# Fitting a nanobody to a stress-response A/B barrel protein

How can one binder suit both a helix studded with charges and a neighbouring strand that offers backbone hydrogen bonds and nonpolar side chains? This site poses that problem on a stress-response A/B barrel domain-containing protein from Gammaproteobacteria. All structures and binding outcomes here are computed predictions, not laboratory measurements.

Target sequence: MIRHILLIAFKPDTKPARIDAVRTAFLAIPHQVSGVTAVEWGENDSPEGRDDGFTHTVLMTFADEAARQRYLPHPDHDALKAIFRPVLARIIVLDYTLQAGDAVTV

Starting nanobody: QVQLQESGGGLVQAGGSLRLSCAASGYTFSSAMFGWYRQAPGKEREFVAAISDSGGTVYADSVKGRFTISRDNAKNTVYLQMNSLKPEDTAVYYCAASRIDRYRVDDYWGQGTQVTVSS

This is the structural model for those sequences.
């Protein structure tokens, strides 16, 4: 199981409708790409002042490496980028493979 | 520094064809996403087509089946083959590139080429 994490800053004065189109496109991905098992969209509400101006996050889950390899060149990922890239100012992408013992639920 | 130069625009009759070219110079662009956009007088710039670094293509509904985007990485050139042209396709066509440098998104735009489709 692979976590794919995006920290997003949009260009100044990006209209809310454009941001909502990006959100909608991300949330559609699990229905379009086999093995993408979850997508979460979050607006940053951290009170700590350590976010470096990133305003949004996406957390995507791949079932396995094959799912990630299908997603990266997938036509629906390209369609998402066509909507996303014009309004995107900065992005950080971080992935990790969840290992046994690296998660605790209480 | 990346520069984009469009060419191939002009006047064509309805039903005709044009091939636009976008030559990229400067920094390596093999990882960039390229696109074509158009703007008619008094209208907002609208998306036409995009091609990813993996070669995947995306088209606006209004041009699907008529326009084809392609790229030649050896020549650093992106093409837009426009077939079955309509008067509604009349616009200035812009080539654009989007590239991520570290975590910053850098956008590059050409100056545009006029396409005029007469009835």
């Amino acid at each position: 199981m692979i976590r794919h994490i995006l920290l997003i800053a949009f260009k100044p004065d990006t209209k809310p409708a454009r941001i909502d189109a990006v959100r909608t496109a991300f949330l559609a991905i699990p229905h379009q790409v086999s093995g993408v098992t979850a997508v979460e969209w979050g607006e940053n509400d951290s009170p700590e002042g350590r976010d470096d101006g990133f305003t949004h996050t996406v957390l995507m889950t791949f079932a396995d490496e094959a799912a990630r390899q299908r997603y990266l060149p997938h036509p629906d990922h390209d369609a998402l980028k066509a909507i996303f890239r014009p309004v995107l100012a900065r992005i950080i992408v971080l992935d990790y493979t969840l290992q046994a013992g690296d998660a605790v639920t209480v | 520094q990346v520069q984009l130069q469009e060419s191939g625009g002009g006047l064509v009759q309805a039903g005709g064809s044009l091939r636009l070219s976008c030559a990229a110079s400067g920094y390596t662009f093999s990882s960039a996403m390229f696109g074509w956009y158009r703007q008619a007088p008094g209208k907002e710039r609208e998306f036409v087509a995009a091609i990813s670094d993996s070669g995947g293509t995306v088209y606006a509904d209004s041009v699907k089946g008529r326009f084809t985007i392609s790229r030649d990485n050896a020549k650093n050139t992106v093409y837009l083959q426009m077939n079955s042209l309509k008067p509604e396709d009349t616009a200035v066509y812009y080539c654009a590139a989007s590239r991520i440098d570290r975590y910053r998104v850098d956008d590059y735009w050409g100056q545009g080429t006029q396409v005029t489709v007469s009835s």

Numbering is sequential along each chain, not by an antibody scheme. Each mutant is made from and compared with the baseline, the best design so far.

## The binding loops, from helix to strand

Is it true that G56→R would leave binding unaffected? No, predicted binding drops. Binder G56 in CDR2 only grazes target D78, and the mutant cannot be placed reliably on the target. Arginine may be too bulky, or the loop may need glycine's flexibility.

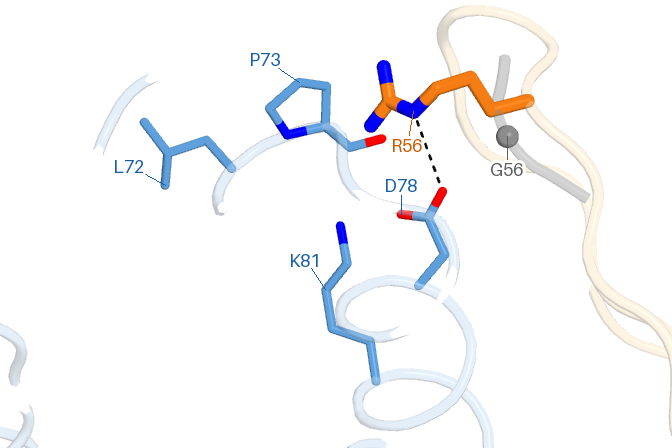
G56→R with target L72, P73, D78 and K81, showing the old side chain in gray, the new in orange and target residues in blue. Throughout, dashed lines are the polar contacts of just the one model drawn; the description keeps to bonds found in a majority of the models.

Which binds more tightly, R104→N or the baseline? Neither; they are predicted to be equivalent. Binder R104 in CDR3 skims target A89 and R90, while asparagine rests against R90 without apparent benefit. Arginine stays.

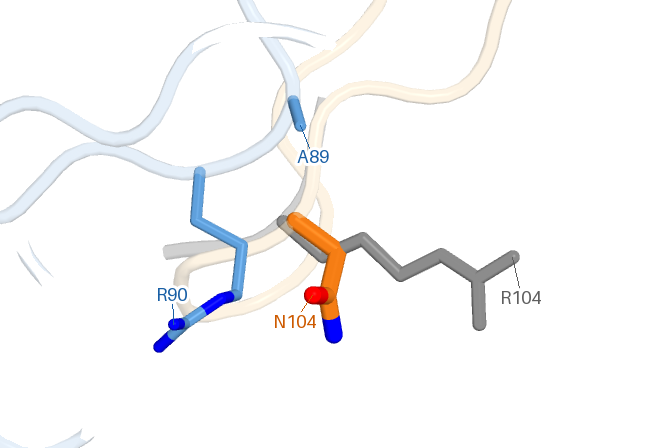
R104→N with target A89 and R90.

Could G56→Y/I100→W cost the binder some grip? Yes, the modelled grip loosens. In the baseline, G56 brushes target D78 and I100 lies against target R85, but the mutant has no dependable docking position. Either large ring could crowd the interface.

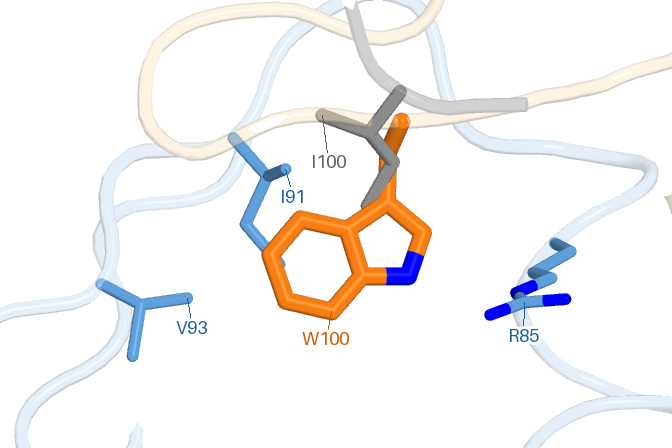
I100→W with target R85, I91 and V93.

How does T57→N change affinity? It is predicted to raise it, so this edit is carried forward. Binder T57 hardly reaches target D78, and asparagine makes no lasting contact, which suggests an indirect effect. Elsewhere, framework Y37 gains a hydrogen bond to the backbone of target A82 and leans on target P86. Binder S52 settles against target D78, while binder Y103 leaves target R90.

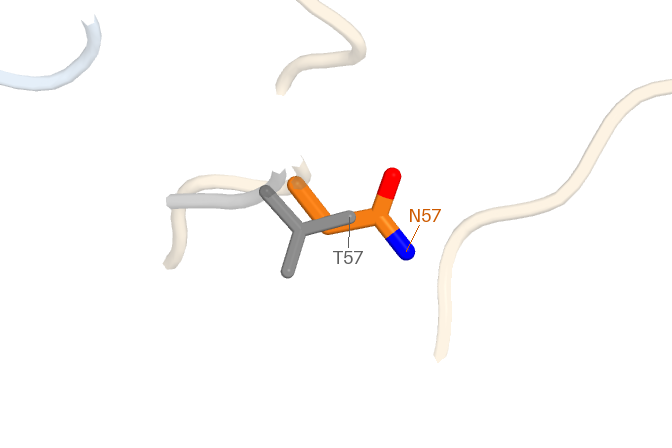
T57→N, with no target residue close enough to draw.

Does binding drop with S98→D/V105→Q? Yes, predicted binding falls sharply. Binder S98 lightly touches target R85, while binder V105 nestles against target L88 and A89 and pairs with the A89 backbone. The mutant's placement is uncertain. Glutamine may suit that nonpolar patch poorly, though the aspartate could also be responsible.

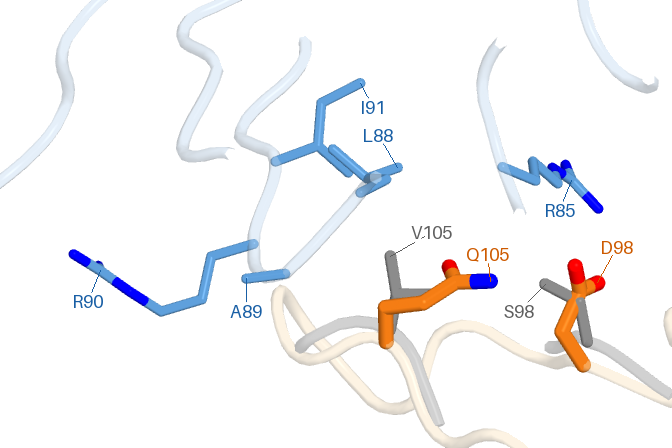
S98→D/V105→Q with target R85, L88, A89, R90 and I91.

## Along the target helix

Would M33→D/R102→G compromise the binder's hold? Yes, the hold is expected to weaken. Binder M33 in CDR1 covers target K81 and A82, whereas binder R102 has no consistent partner. No trustworthy complex emerges for the mutant. Lost methionine packing is a plausible cause, but this pair cannot establish it.

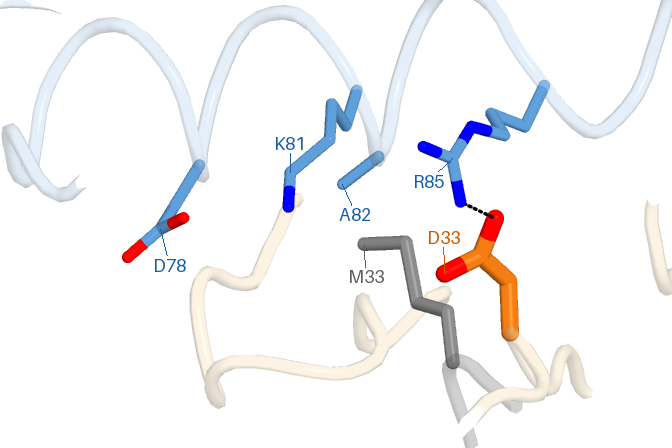
M33→D with target D78, K81, A82 and R85.

Is it true that V58→N would leave binding unaffected? No, computed binding declines. Binder V58 sits against target D78 and A79, and with asparagine there is no clear binding arrangement. A polar amide probably replaces valine's methyl groups poorly beside alanine.

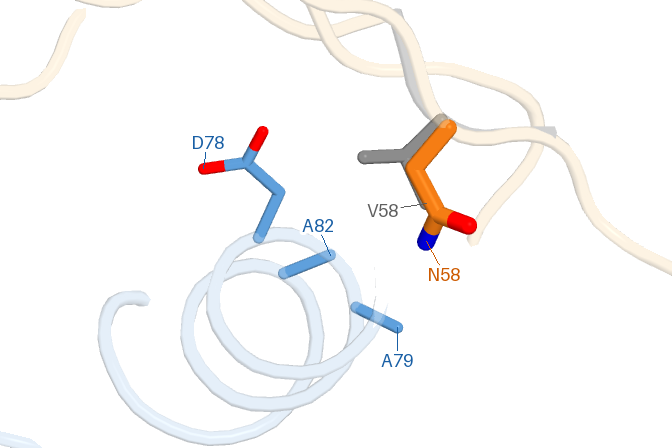
V58→N laid onto the earlier design's pose, with target D78, A79 and A82.

Which binds more tightly, S52→T or the baseline? The mutant does, by a wide predicted margin, and it becomes the baseline. Threonine keeps serine's hydrogen bond and packing with target D78 and also reaches target K81. Its extra methyl group may fill a gap without sacrificing the hydroxyl. Binder M33 and V58 gain contact with target R85 and A82 respectively, although binder Y37 loses its recent contacts.

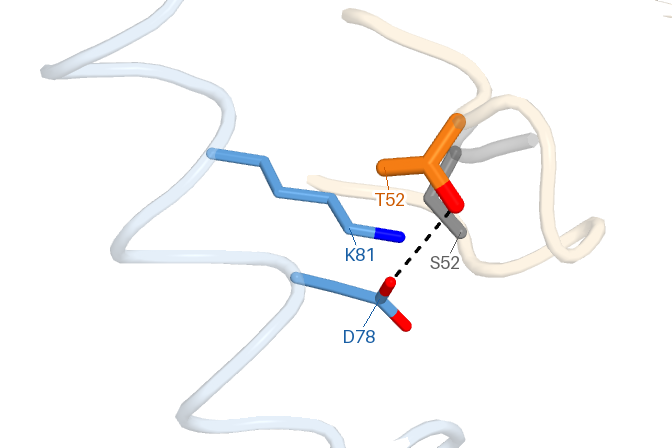
Binder S52→T with target D78 and K81.

Could I100→Y cost the binder some grip? Yes, the predicted grip loosens. Tyrosine retains isoleucine's contact with target R85 and adds target I91, so the contacts alone do not explain the loss.

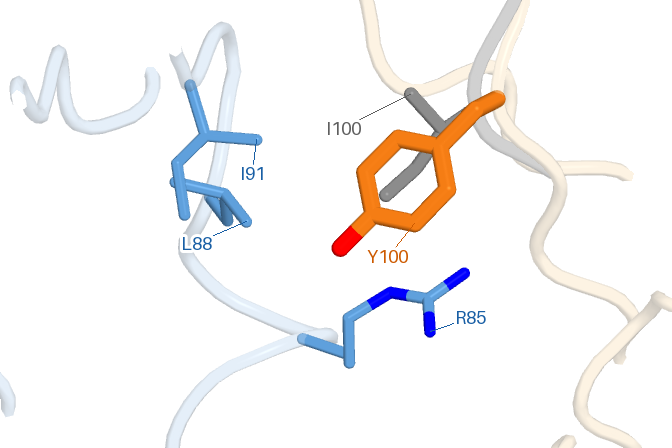
I100→Y with target R85, L88 and I91.

How does S54→M change affinity? It greatly lowers predicted affinity. Binder S54 hydrogen-bonds to target D78; methionine lacks the hydroxyl and meets target P73 instead. Binder D53 loses its salt bridge to target R85 and approaches target D78, a like charge. Binder M33 and F47 also part from target K81 and A82 respectively. The edit appears to upset a whole polar network.

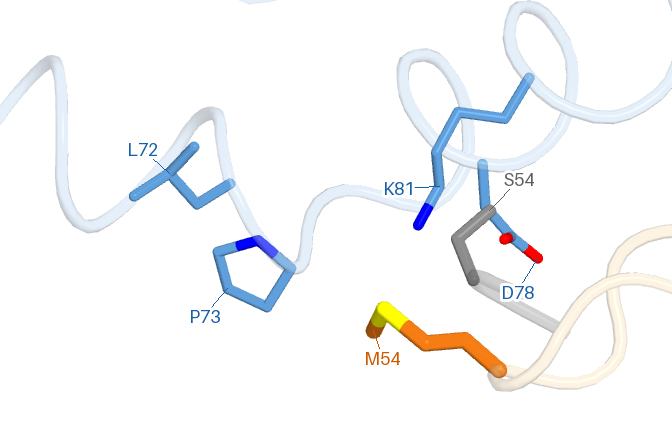
S54→M, with the old binder laid onto the new pose beside target L72, P73, D78 and K81.

## The target strand and its surroundings

Does binding drop with D107→G? Yes, modelled binding drops steeply. Binder D107 forms a salt bridge with K11 in a target loop, while glycine has no stable contact. Binder Y37 regains target P86, which apparently cannot make up for the lost charge pair.

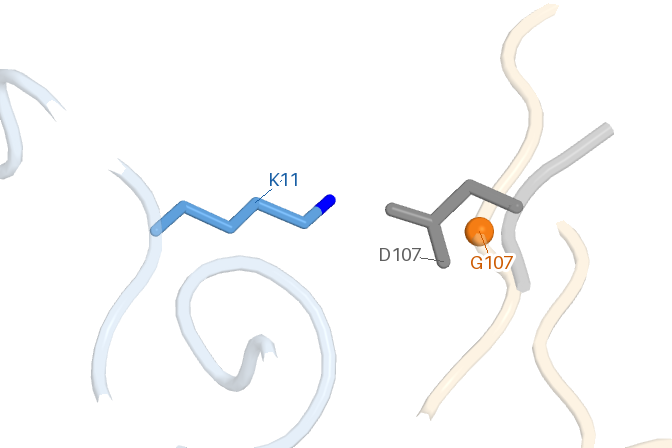
D107→G with target K11.

Would R104→E compromise the hold? Unlikely; the predicted hold stays the same. Glutamate lies against target R90, where arginine only skims it and A89. Despite the opposite charges, no salt bridge appears, and the edit is not kept.

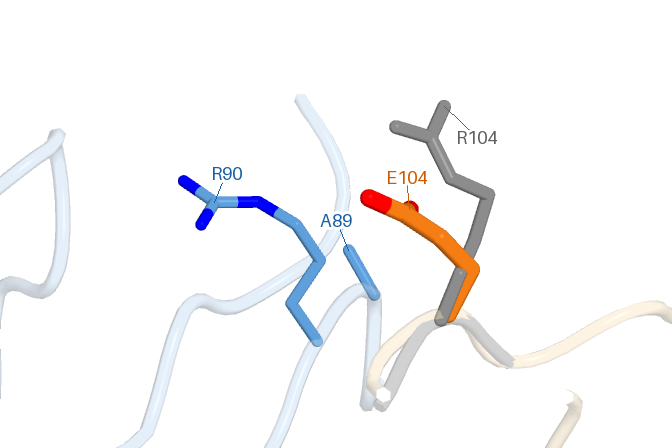
R104→E with target A89 and R90.

Is it true that Y103→F would leave binding unaffected? Yes, predicted binding is essentially unchanged, and tyrosine stays. Binder Y103 touches target F54, R90 and I92 and makes a backbone hydrogen bond with target I91. Phenylalanine keeps only that bond and the I92 contact, suggesting that the others contribute little.

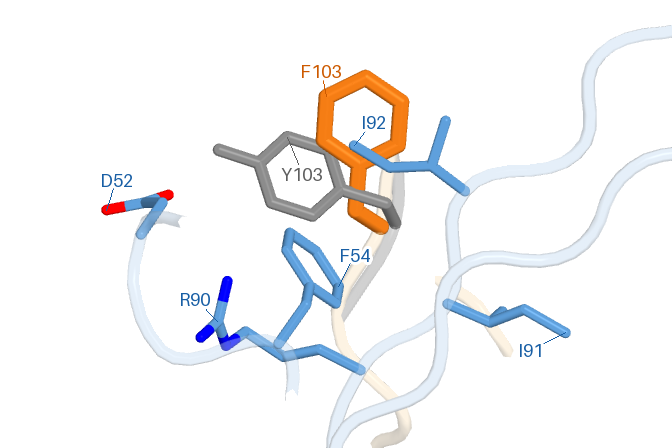
Y103→F with target D52, F54, R90, I91 and I92.

## Across helix and strand

Which binds more tightly, G56→R/I100→Q or the baseline? The baseline does, by a large computed margin. Its G56 grazes target D78 and its I100 rests on target R85, whereas the mutant finds no convincing placement. G56→R has already fared worse alone, so glutamine's share is unclear.

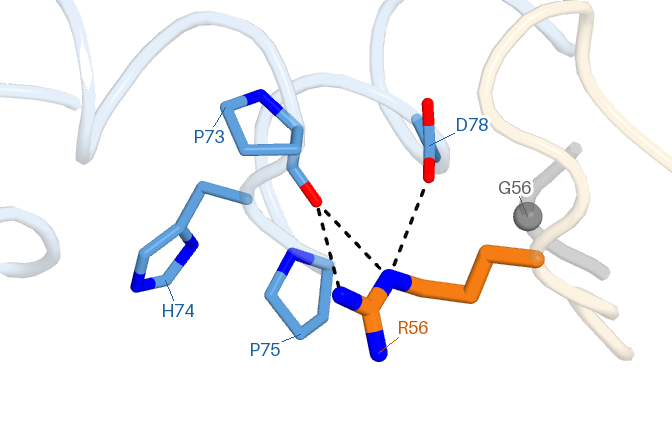
G56→R with target P73, H74, P75 and D78.

Could T28→S/Y103→T cost the binder some grip? No, the predicted grip tightens, and both edits join the baseline. Binder position 28 has no regular target contact before or after. Binder T103 gives up target F54 and R90 but preserves backbone pairing with target I91 and packing against I92. Threonine's preference for strands may help, but the contacts do not explain the gain, and neither edit is tested alone.

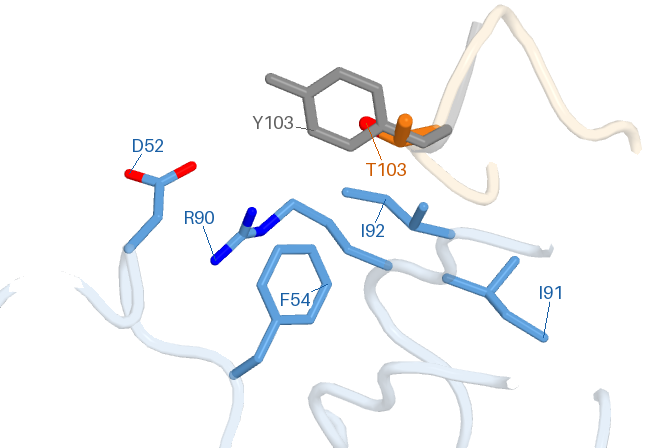
Y103→T with target D52, F54, R90, I91 and I92.

How does S54→G/V105→L change affinity? It is expected to lower it greatly. Glycine forfeits serine's hydrogen bond to target D78. Leucine keeps target L88 and the backbone bond with A89, but trades packing against A89 for R85. Binder S98 loses its backbone hydrogen bond to target R85, and binder I100 loses contact with it too. The missing hydroxyl, crowding by leucine, or both could be responsible.

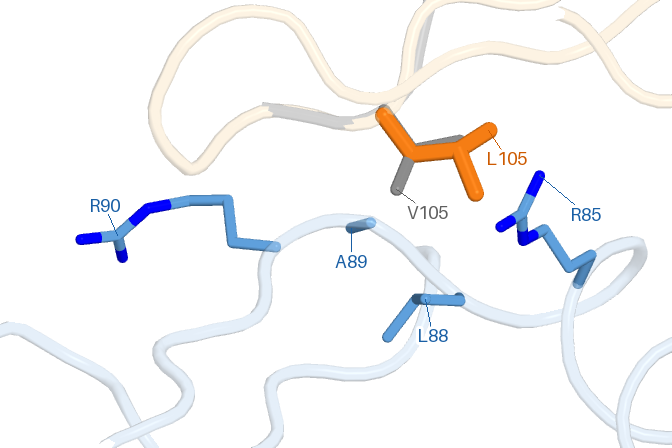
V105→L with target R85, L88, A89 and R90.

Does binding drop with R104→Q? No, predicted binding holds steady, and the baseline stands. Glutamine replaces arginine's glancing contacts at target A89 and R90 with a hydrogen bond to the A89 backbone. That bond may merely replace one to water.

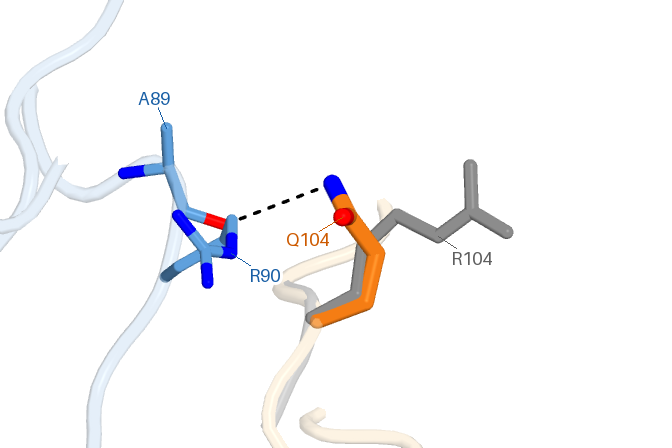
R104→Q with target A89 and R90.

Would M33→D alone compromise the hold? Yes, the modelled hold weakens severely. Methionine spans target K81, A82 and R85, whereas aspartate offers only a salt bridge to R85. Binder T52 loses its hydrogen bond and packing with target D78 and picks up A82, while binder F47 shifts from target A82 to R18 and P86. Nonpolar cover seems to matter more here than an added charge pair.

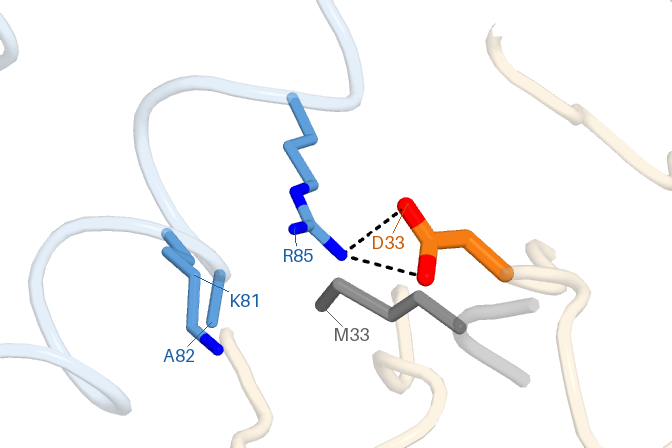
M33→D with target K81, A82 and R85.

Is it true that R102→G would leave binding unaffected? Yes, computed binding is about the same, and the edit is not kept. Neither residue engages the target steadily. This points to M33→D as the cause of the earlier paired loss.

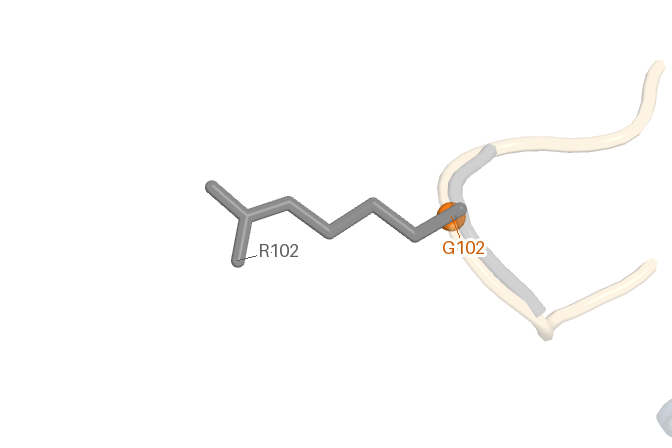
R102→G, with no target residue near enough to show.

## The whole interface

The best design carries T28→S/S52→T/T57→N/Y103→T and is predicted to bind far better than the starting nanobody.

Final sequence: QVQLQESGGGLVQAGGSLRLSCAASGYSFSSAMFGWYRQAPGKEREFVAAITDSGGNVYADSVKGRFTISRDNAKNTVYLQMNSLKPEDTAVYYCAASRIDRTRVDDYWGQGTQVTVSS

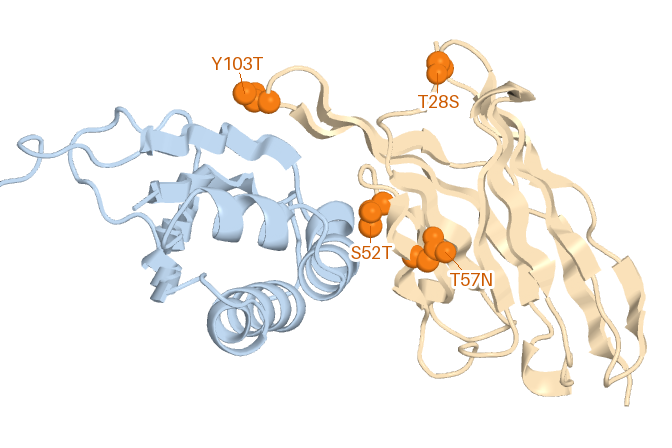
The final complex, with the target pale blue, the binder pale orange and side chains that differ from the start as orange spheres.

Along the helix, the predictions favor small hydroxyl side chains facing target D78: threonine at binder position 52 and serine at 54. Between them, binder D53 forms salt bridges with target K81 and R85. Binder M33, F47 and V58 provide nonpolar cover around target A82, and binder S98 and I100 meet target R85.

Along the strand, they favor backbone pairing from binder T103 and V105 to target I91 and A89, with no need for a ring at 103. At the target's loops, they favor an acid at binder position 107 facing target K11; framework E44 makes a similar, untested bridge to target K15. Binder positions 102 and 104 tolerate the replacements tried.

The predictions argue against bulk at binder positions 54 and 56, tyrosine at 100, asparagine at 58, aspartate at 33 and loss of the acid at 107. A new contact is a poor trade when it displaces the packing and hydrogen bonds already in place.